Interviewer: The surface this antibody Fv covers on a BrnT-like toxin combines short helices, largely hydrophobic strands and loops bearing charged residues.

The target sequence is: MQNEPVVAPSAYKHGVDADDTLHAFSNPLFVHRDDEGFTMIVGPATDAHLIEVGYIVASDGTPVIIHSMRPARPKFMR

The starting design is: VH: EVQLVESGGGLVQPGRSLRLSCTASGFTFRRYYMDWVRQAPGKGLEWVAEIYNKRLGHHTEYAESVKGRFTISRDDSKSIVYLQMNSLRTEDTALYYCTRLLLLNGLEVYINAFDVWGKGTTVTVSS VL: DIQMTQSPSSVSASVGDRVTITCRASQSVRNSLNWYQQKPGKAPKLLIYKASNLESGVPSRFSGSGSGTDFTLTISSLQPEDFASYFCQQSLLVPTTFGGGTKVEME

Modelled complex:
Amino acid sequence: MQNEPVVAPSAYKHGVDADDTLHAFSNPLFVHRDDEGFTMIVGPATDAHLIEVGYIVASDGTPVIIHSMRPARPKFMR
Amino acid sequence: EVQLVESGGGLVQPGRSLRLSCTASGFTFRRYYMDWVRQAPGKGLEWVAEIYNKRLGHHTEYAESVKGRFTISRDDSKSIVYLQMNSLRTEDTALYYCTRLLLLNGLEVYINAFDVWGKGTTVTVSS
Amino acid sequence: DIQMTQSPSSVSASVGDRVTITCRASQSVRNSLNWYQQKPGKAPKLLIYKASNLESGVPSRFSGSGSGTDFTLTISSLQPEDFASYFCQQSLLVPTTFGGGTKVEME
């Protein structure tokens, strides 16, 4: 079983709604992980435009999305 | 001990430039967003700029009043935040604080507040 | 942009008094509301984050409440070191914005 992701308030900061954030989260095209538990993905919003979504994983396995921004920046599309 | 120390303030004429620096110590600088907040004499607080950490690609945001004139940047190897201020105006006169944004306390506790402030550096823009 | 309106702009009070400061947002900020204390000549200090959570080291006489658009900072029994200015800040949307401040001063 997978824990449902949580969209933290900081993920709304750039005006991307939860539906688009969660769509991209579920459909990653590019993935960048660091050594401290953070993951940046690039995936499509519900209208197919690419957005970037950043998340951490809580100790119980729950993804916590802390960043979502449209459009995705080119540095994360490699 | 966690510290932020600003420098580079001074008196300048309108239209000139200044570069502020903020040296951080006592914490893992690369993990934090860093901000500049200013306070005009006898006035309230005004947010100026923010730079994200490296894992978010050092994304920057600016108050509308400074967009296009000010540039925030950081050097994670030196633990320094910069504010390049070009085309200065008299309304930019203020005490400039460097602040640390605490987004999460550890991996799980959402906070999103300025938990550490420097003493500030004064910028005076006057003919 | 979200405008933050604090009231009152100043309050005269005595040691031992209960002091209440309000902050109103022009649109909902959910619980993304912080409170800061600033003494004369000093940098602001975080008191409360997420409307009601005390920062480490902040005395329990400080409390915060509210959600959405209306928020309150309460000092249950004013102490001499509490004479200062207090600022609210919404942290939900860019640009983050501060209230105009409330000066708590000795009667």

How should we read the comparisons?

Designer: All structures and binding effects are predicted by computation, with no experimental measurements behind them. H: and L: mark the binder's heavy and light chains, and target residues have no prefix. Numbering runs sequentially along each chain. Each step modifies the parent, meaning the best design so far.

Interviewer: In CDR-H2, H:R55 rests against F38. What happens to binding if we go with H:R55M?

Designer: Predicted binding is roughly unchanged, so the parent stays. Methionine contacts F38 and D34, while H:Y52 gains contact with H67 and L:V94 a backbone hydrogen bond with K13. A long, flexible side chain may suffice here, even uncharged.

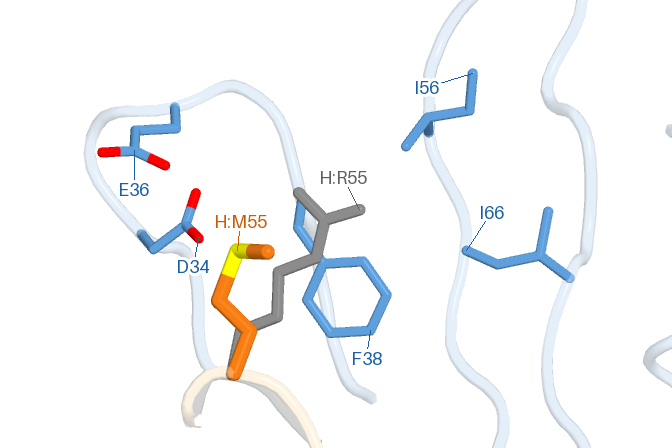
H:R55M near D34, E36 and F38, with the old side chain gray, the new one orange and target residues blue. Throughout, dashed lines are the polar contacts of just the one model drawn; the discussion ignores those that don't recur across predictions.

Interviewer: H:Y110 in CDR-H3 covers A8, P9 and S10 and hydrogen-bonds to the S10 backbone. Does H:Y110L push affinity up or down?

Designer: Up, the prediction says, and this becomes the parent. Leucine only grazes P9 and S10, and H:L104 leaves I56. However, H:R55 gains a salt bridge with D34, and L:R30 and L:L92 engage Y12. Removing the bulky ring may let other loops settle closer.

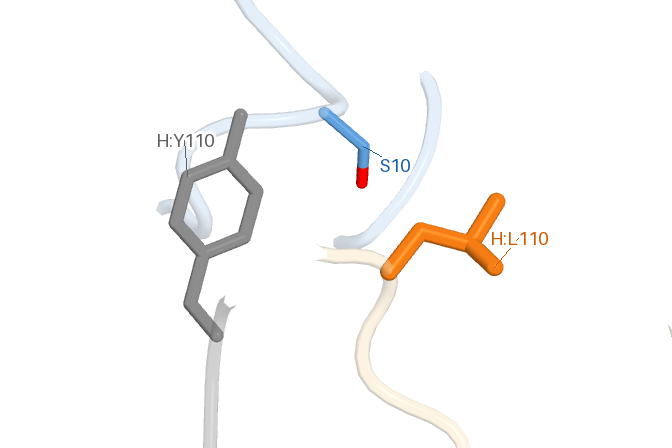
H:Y110L beside S10, with the old binder laid onto the new pose.

Interviewer: In CDR-H1, H:R30 and H:R31 form salt bridges with E36, and H:Y33 brushes K13. L:L93 in CDR-L3 skims Y12, K13 and G15. Following H:R30K+H:R31H+H:Y33F+L:L93I, how does the binder compare with the parent?

Designer: It is predicted to bind worse and is dropped. H:K30 loses E36 and H:H31 only hydrogen-bonds to it. The other two remain marginal, while H:G57 gains a backbone hydrogen bond to K75. Losing both salt bridges is the likeliest cost, though no replacement is isolated.

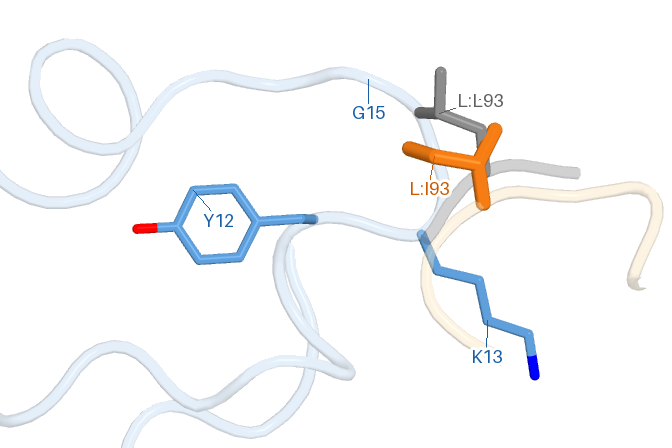
L:L93I beside Y12, K13 and G15.

Interviewer: H:V109 lightly touches A8, V64 and I66, while L:R30 in CDR-L1 lies against Y12 and hydrogen-bonds to it. Is H:V109I+L:R30V a stronger binder than the parent, or a weaker one?

Designer: A weaker one in the model, so we keep the parent. Neither new residue holds a steady contact, although L:L93 now meets K13. Valine is short and lacks a side-chain donor, so losing Y12 may explain the decline.

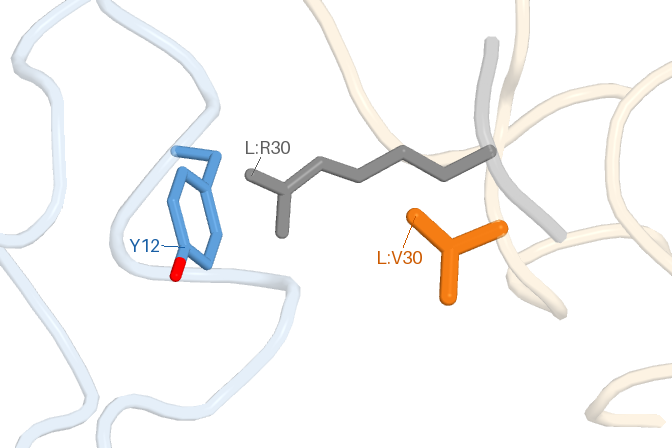
L:R30V beside Y12.

Interviewer: H:L56 nestles against F38 and H67, with a backbone hydrogen bond to R73, and H:L107 grazes I56. How would you describe the impact of H:L56W+H:L107I?

Designer: Strongly negative, by prediction, and the pair is discarded. No reliable binding pose emerges, so I cannot describe new contacts. Tryptophan may be too large for the space leucine fills.

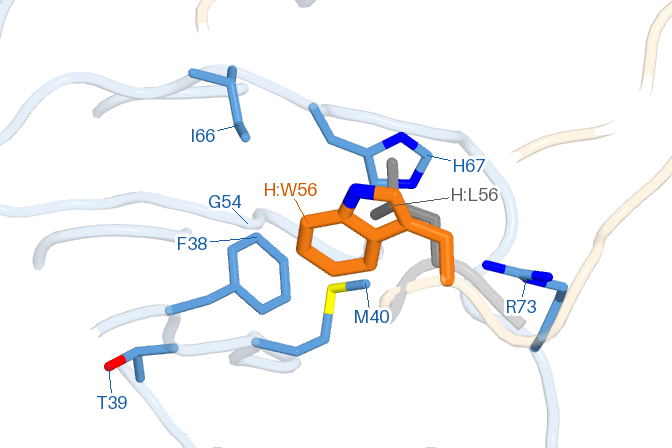
H:L56W near F38, H67 and R73, with the variant laid onto the parent's pose.

Interviewer: H:R30 pairs with E36, and H:R55 pairs with D34 and E36 while touching F38. What happens if we go with H:R30G+H:R55I?

Designer: Predicted binding gets far weaker, and the parent stands. The model cannot place this binder with confidence. Removing two arginines from an acidic patch may be too much, or branched isoleucine may fit less well than methionine.

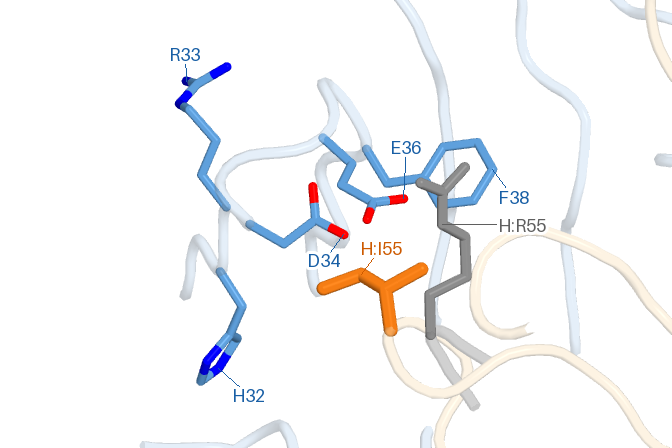
H:R55I near D34, E36 and F38.

Interviewer: L:L92 leans on Y12. I'd welcome your opinion on whether L:L92Y moves affinity up or down.

Designer: Neither direction, the prediction suggests, so the parent is retained. Tyrosine also lies against Y12, apparently trading one adequate packing surface for another.

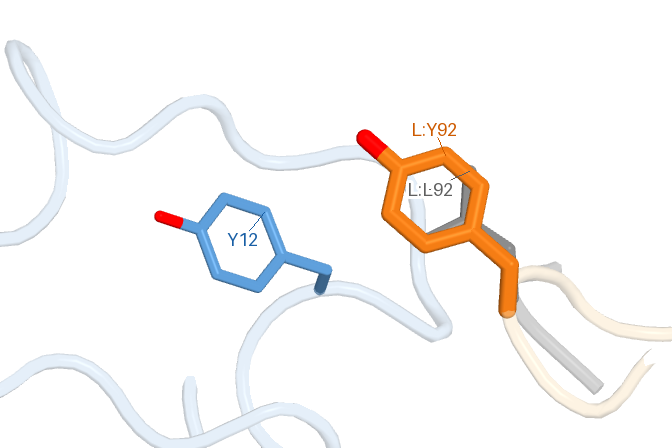
L:L92Y beside Y12.

Interviewer: H:L107 hardly reaches I56, and L:L93 skims Y12, K13 and G15. Following H:L107P+L:L93R, how does binding compare?

Designer: It is predicted to be better, and both replacements carry forward. Proline sits against I56 and A58, and arginine against G15. H:L104 regains I56, and H:L110 closes on P9. Proline may stiffen CDR-H3 in a useful shape, but either replacement could be responsible.

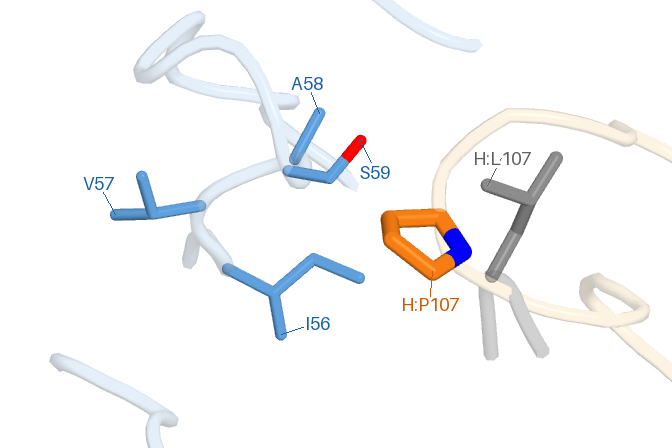
H:L107P near I56, A58 and S59.

Interviewer: H:N105 and H:G106 have no lasting target contact. L:L92 touches Y12, L:V94 touches K13, and both share backbone hydrogen bonds with K13. Which describes H:N105T+H:G106E+L:L92Y+L:V94L, stronger or weaker?

Designer: Stronger, as modelled, making it the new parent. H:T105 and H:E106 still lack steady contacts. L:Y92 keeps Y12 but loses its backbone bond, and L:L94 preserves both K13 interactions. Elsewhere, H:E108 meets A58, H:N112 meets S10, and L:R93 hydrogen-bonds to the Y12 backbone. The benefit may come indirectly, through loop positioning.

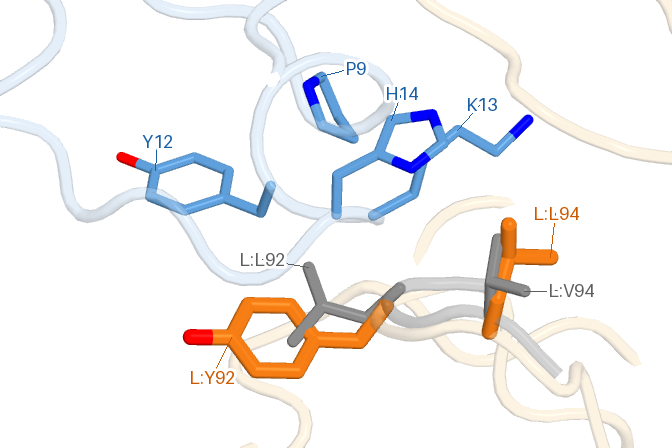
L:L92Y+L:V94L near P9, Y12, K13 and H14.

Interviewer: H:N112 in CDR-H3 now sits against S10. What is the impact of H:N112I?

Designer: Sharply negative in the prediction, so asparagine stays. Isoleucine contacts P9 and S10, but the pose shifts: H:R31 loses its E36 salt bridge, H:Y52 leaves H67, and H:E108 leaves A58. A branched, nonpolar side chain seems to fit against this helix only at the expense of distant contacts.

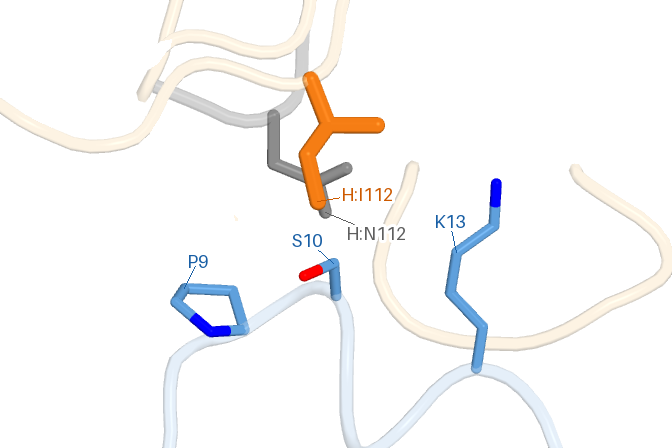
H:N112I near P9, S10 and K13.

Interviewer: H:G57 brushes R73 and K75. L:R93 contacts K13 and G15 and bonds to the Y12 backbone. What happens with H:G57Q+L:R93K?

Designer: Computed binding gets much weaker, and neither is kept. There is no dependable pose to inspect. Glycine may permit a turn that glutamine strains, or lysine may fail to reproduce arginine's hydrogen bonding.

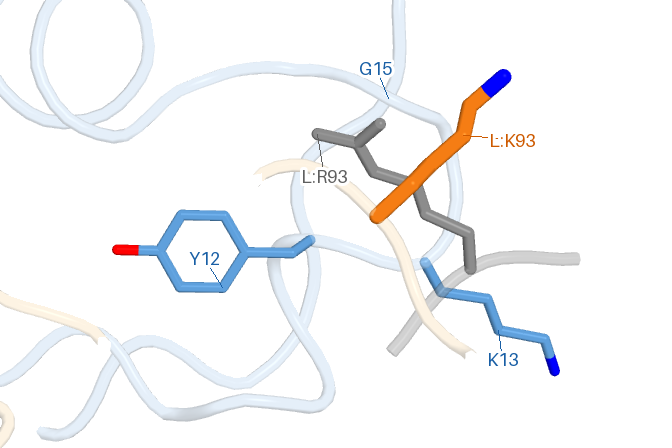
L:R93K near Y12, K13 and G15.

Interviewer: H:R31 makes a salt bridge with E36. Does H:R31Y push affinity up or down?

Designer: Neither, it seems from the model, and the parent remains. Tyrosine lies against E36 and hydrogen-bonds to it, which may compensate for the lost charge pairing.

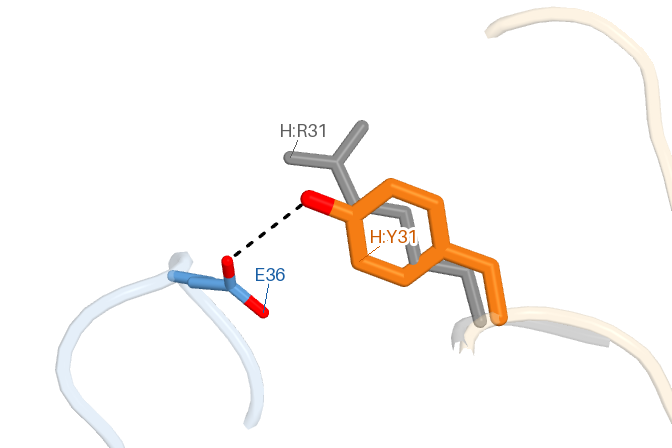
H:R31Y beside E36.

Interviewer: In this parent, H:R55 touches F38, and H:H59 rests on M69 and R73. Following H:R55V+H:H59V, how does the binder compare?

Designer: It is expected to bind far worse, so we set it aside. Its placement is uncertain. Short, branched valines probably cannot reach the surfaces that these CDR-H2 residues cover.

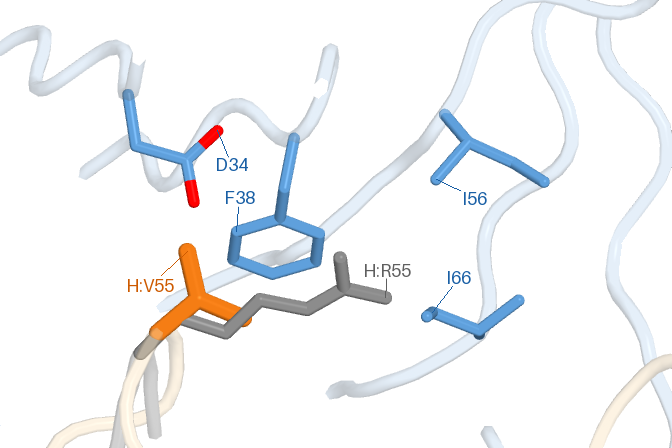
H:R55V near D34 and F38.

Interviewer: H:Y52 hydrogen-bonds to H14 and touches H67. H:L56 contacts F38, H67 and R73, H:H59 meets M69 and R73, and H:N112 meets S10. Is H:Y52S+H:L56Y+H:H59Q+H:N112H stronger or weaker than the parent?

Designer: Much weaker, by prediction, and it goes no further. With no trustworthy pose, I cannot single out a cause. Reshaping three CDR-H2 contacts along with H:N112 may disturb too much packing at once.

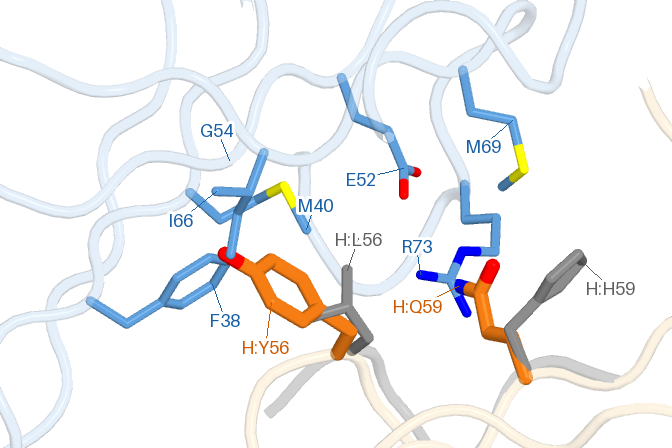
H:L56Y+H:H59Q near F38, M69 and R73, with the variant laid onto the parent's pose.

Interviewer: H:Y52 still contacts H14 and H67, and L:S32 in CDR-L1 just reaches P9. How would you describe the impact of H:Y52E+L:S32I?

Designer: Positive, according to the model, and this becomes the parent. Glutamate gives up H67 but keeps a hydrogen bond to H14, while isoleucine covers P9 and Y12. Framework residue H:E61 also bonds to H14, H:L103 meets S10, and L:R93 forms a salt bridge with D17. Added hydrophobic packing and a richer polar network could both contribute.

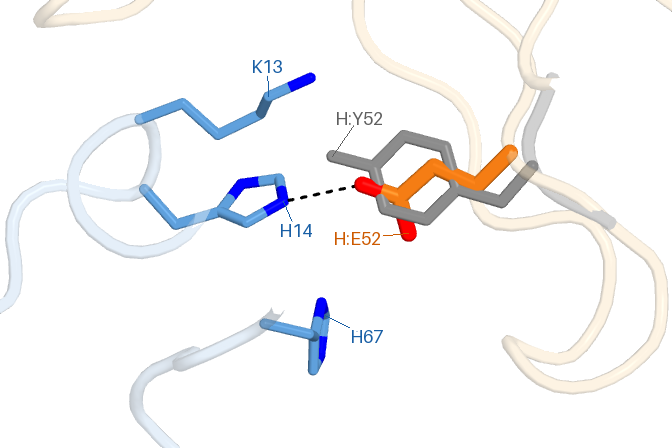
H:Y52E near K13, H14 and H67.

Interviewer: H:L56 holds F38, H67 and R73, while H:P107 now has no stable contact. H:E108 touches A58 and bonds to the S59 backbone, and H:L110 covers A8 and P9. What happens with H:L56S+H:P107M+H:E108T+H:L110M?

Designer: Predicted binding gets weaker, so the parent stays. Serine retains only the backbone bond to R73, threonine keeps only A58, and H:E61 loses its H14 bond. H:M107 finds no steady partner, although H:M110 adds V6. The lost packing and hydrogen bonds probably outweigh that addition.

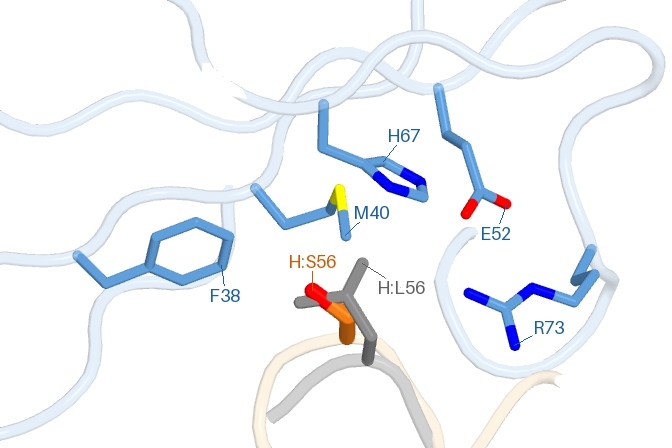
H:L56S near F38, H67 and R73.

Interviewer: H:N112 now lies against P9 and S10, and H:F114 makes no consistent target contact. Does H:N112I+H:F114L send affinity up or down?

Designer: Far down in the prediction, and the pair is dropped. Isoleucine touches the same residues and leucine stays uninvolved, but H:E108 loses A58 and L:Y92 loses a backbone bond with K13 that this parent has. Since H:N112I alone also fares badly, it is the main suspect.

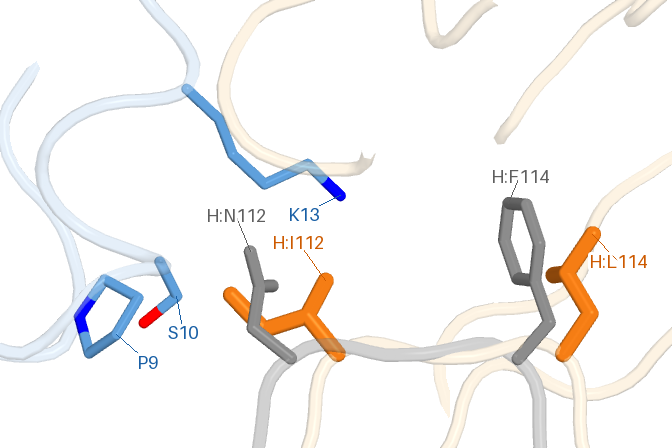
H:N112I+H:F114L with P9, S10 and K13.

Interviewer: H:E52 bonds to H14, and H:R55 engages D34, E36 and F38. H:H59 rests on M69 and R73, and L:L94 holds K13. Following H:E52T+H:R55V+H:H59W+L:L94E, how does the binder compare?

Designer: It is predicted to bind far worse and is not adopted. No convincing pose appears. Valine cannot make arginine's salt bridges and tryptophan may crowd M69, but these are conjectures among four simultaneous replacements.

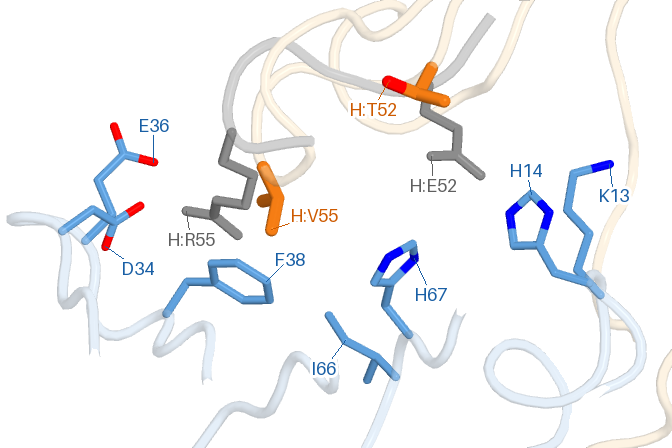
H:R55V+H:E52T near H14, D34, E36 and F38.

Interviewer: Which design comes out best overall?

Designer: The one carrying H:Y52E+H:N105T+H:G106E+H:L107P+H:Y110L+L:S32I+L:L92Y+L:L93R+L:V94L. It is predicted to bind far better than the start, with a confidently modelled interface.

Its sequence is: VH: EVQLVESGGGLVQPGRSLRLSCTASGFTFRRYYMDWVRQAPGKGLEWVAEIENKRLGHHTEYAESVKGRFTISRDDSKSIVYLQMNSLRTEDTALYYCTRLLLLTEPEVLINAFDVWGKGTTVTVSS VL: DIQMTQSPSSVSASVGDRVTITCRASQSVRNILNWYQQKPGKAPKLLIYKASNLESGVPSRFSGSGSGTDFTLTISSLQPEDFASYFCQQSYRLPTTFGGGTKVEME

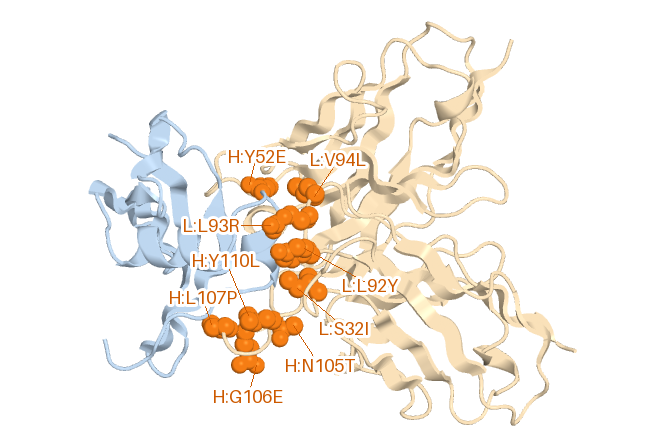
The whole final complex, with the target pale blue, the binder pale orange and side chains that differ from the start as orange spheres.

Interviewer: So what does this target want from a binder?

Designer: The predictions favor positive charge facing D34 and E36, supplied by H:R30, H:R31 and H:R55, although H:Y31 or H:M55 is tolerated singly. They favor acidic partners for K13 and H14, as in H:E50, H:E52 and H:E61. Across the strands, H:L56 covers F38 and H67, H:H59 covers M69, H:L104 meets I56, and H:E108 reaches A58 and the neighboring S59 backbone.

Around the helix from P9 to K13, they favor medium-sized hydrophobic side chains at H:L110, L:I32 and L:L94, beside small, polar H:N112. L:R30, L:Y92 and L:R93 add packing and polar bonds around Y12 and D17. Among the retained replacements, only H:Y110L shows a predicted benefit on its own, so the others are best treated as combinations.

The predictions argue against isoleucine in place of H:N112. Less certainly, because the evidence comes from combined replacements, they also disfavor removing several arginines from the acidic patch, putting short branched residues in place of H:R55 or L:R30, and making H:L56 much larger or smaller.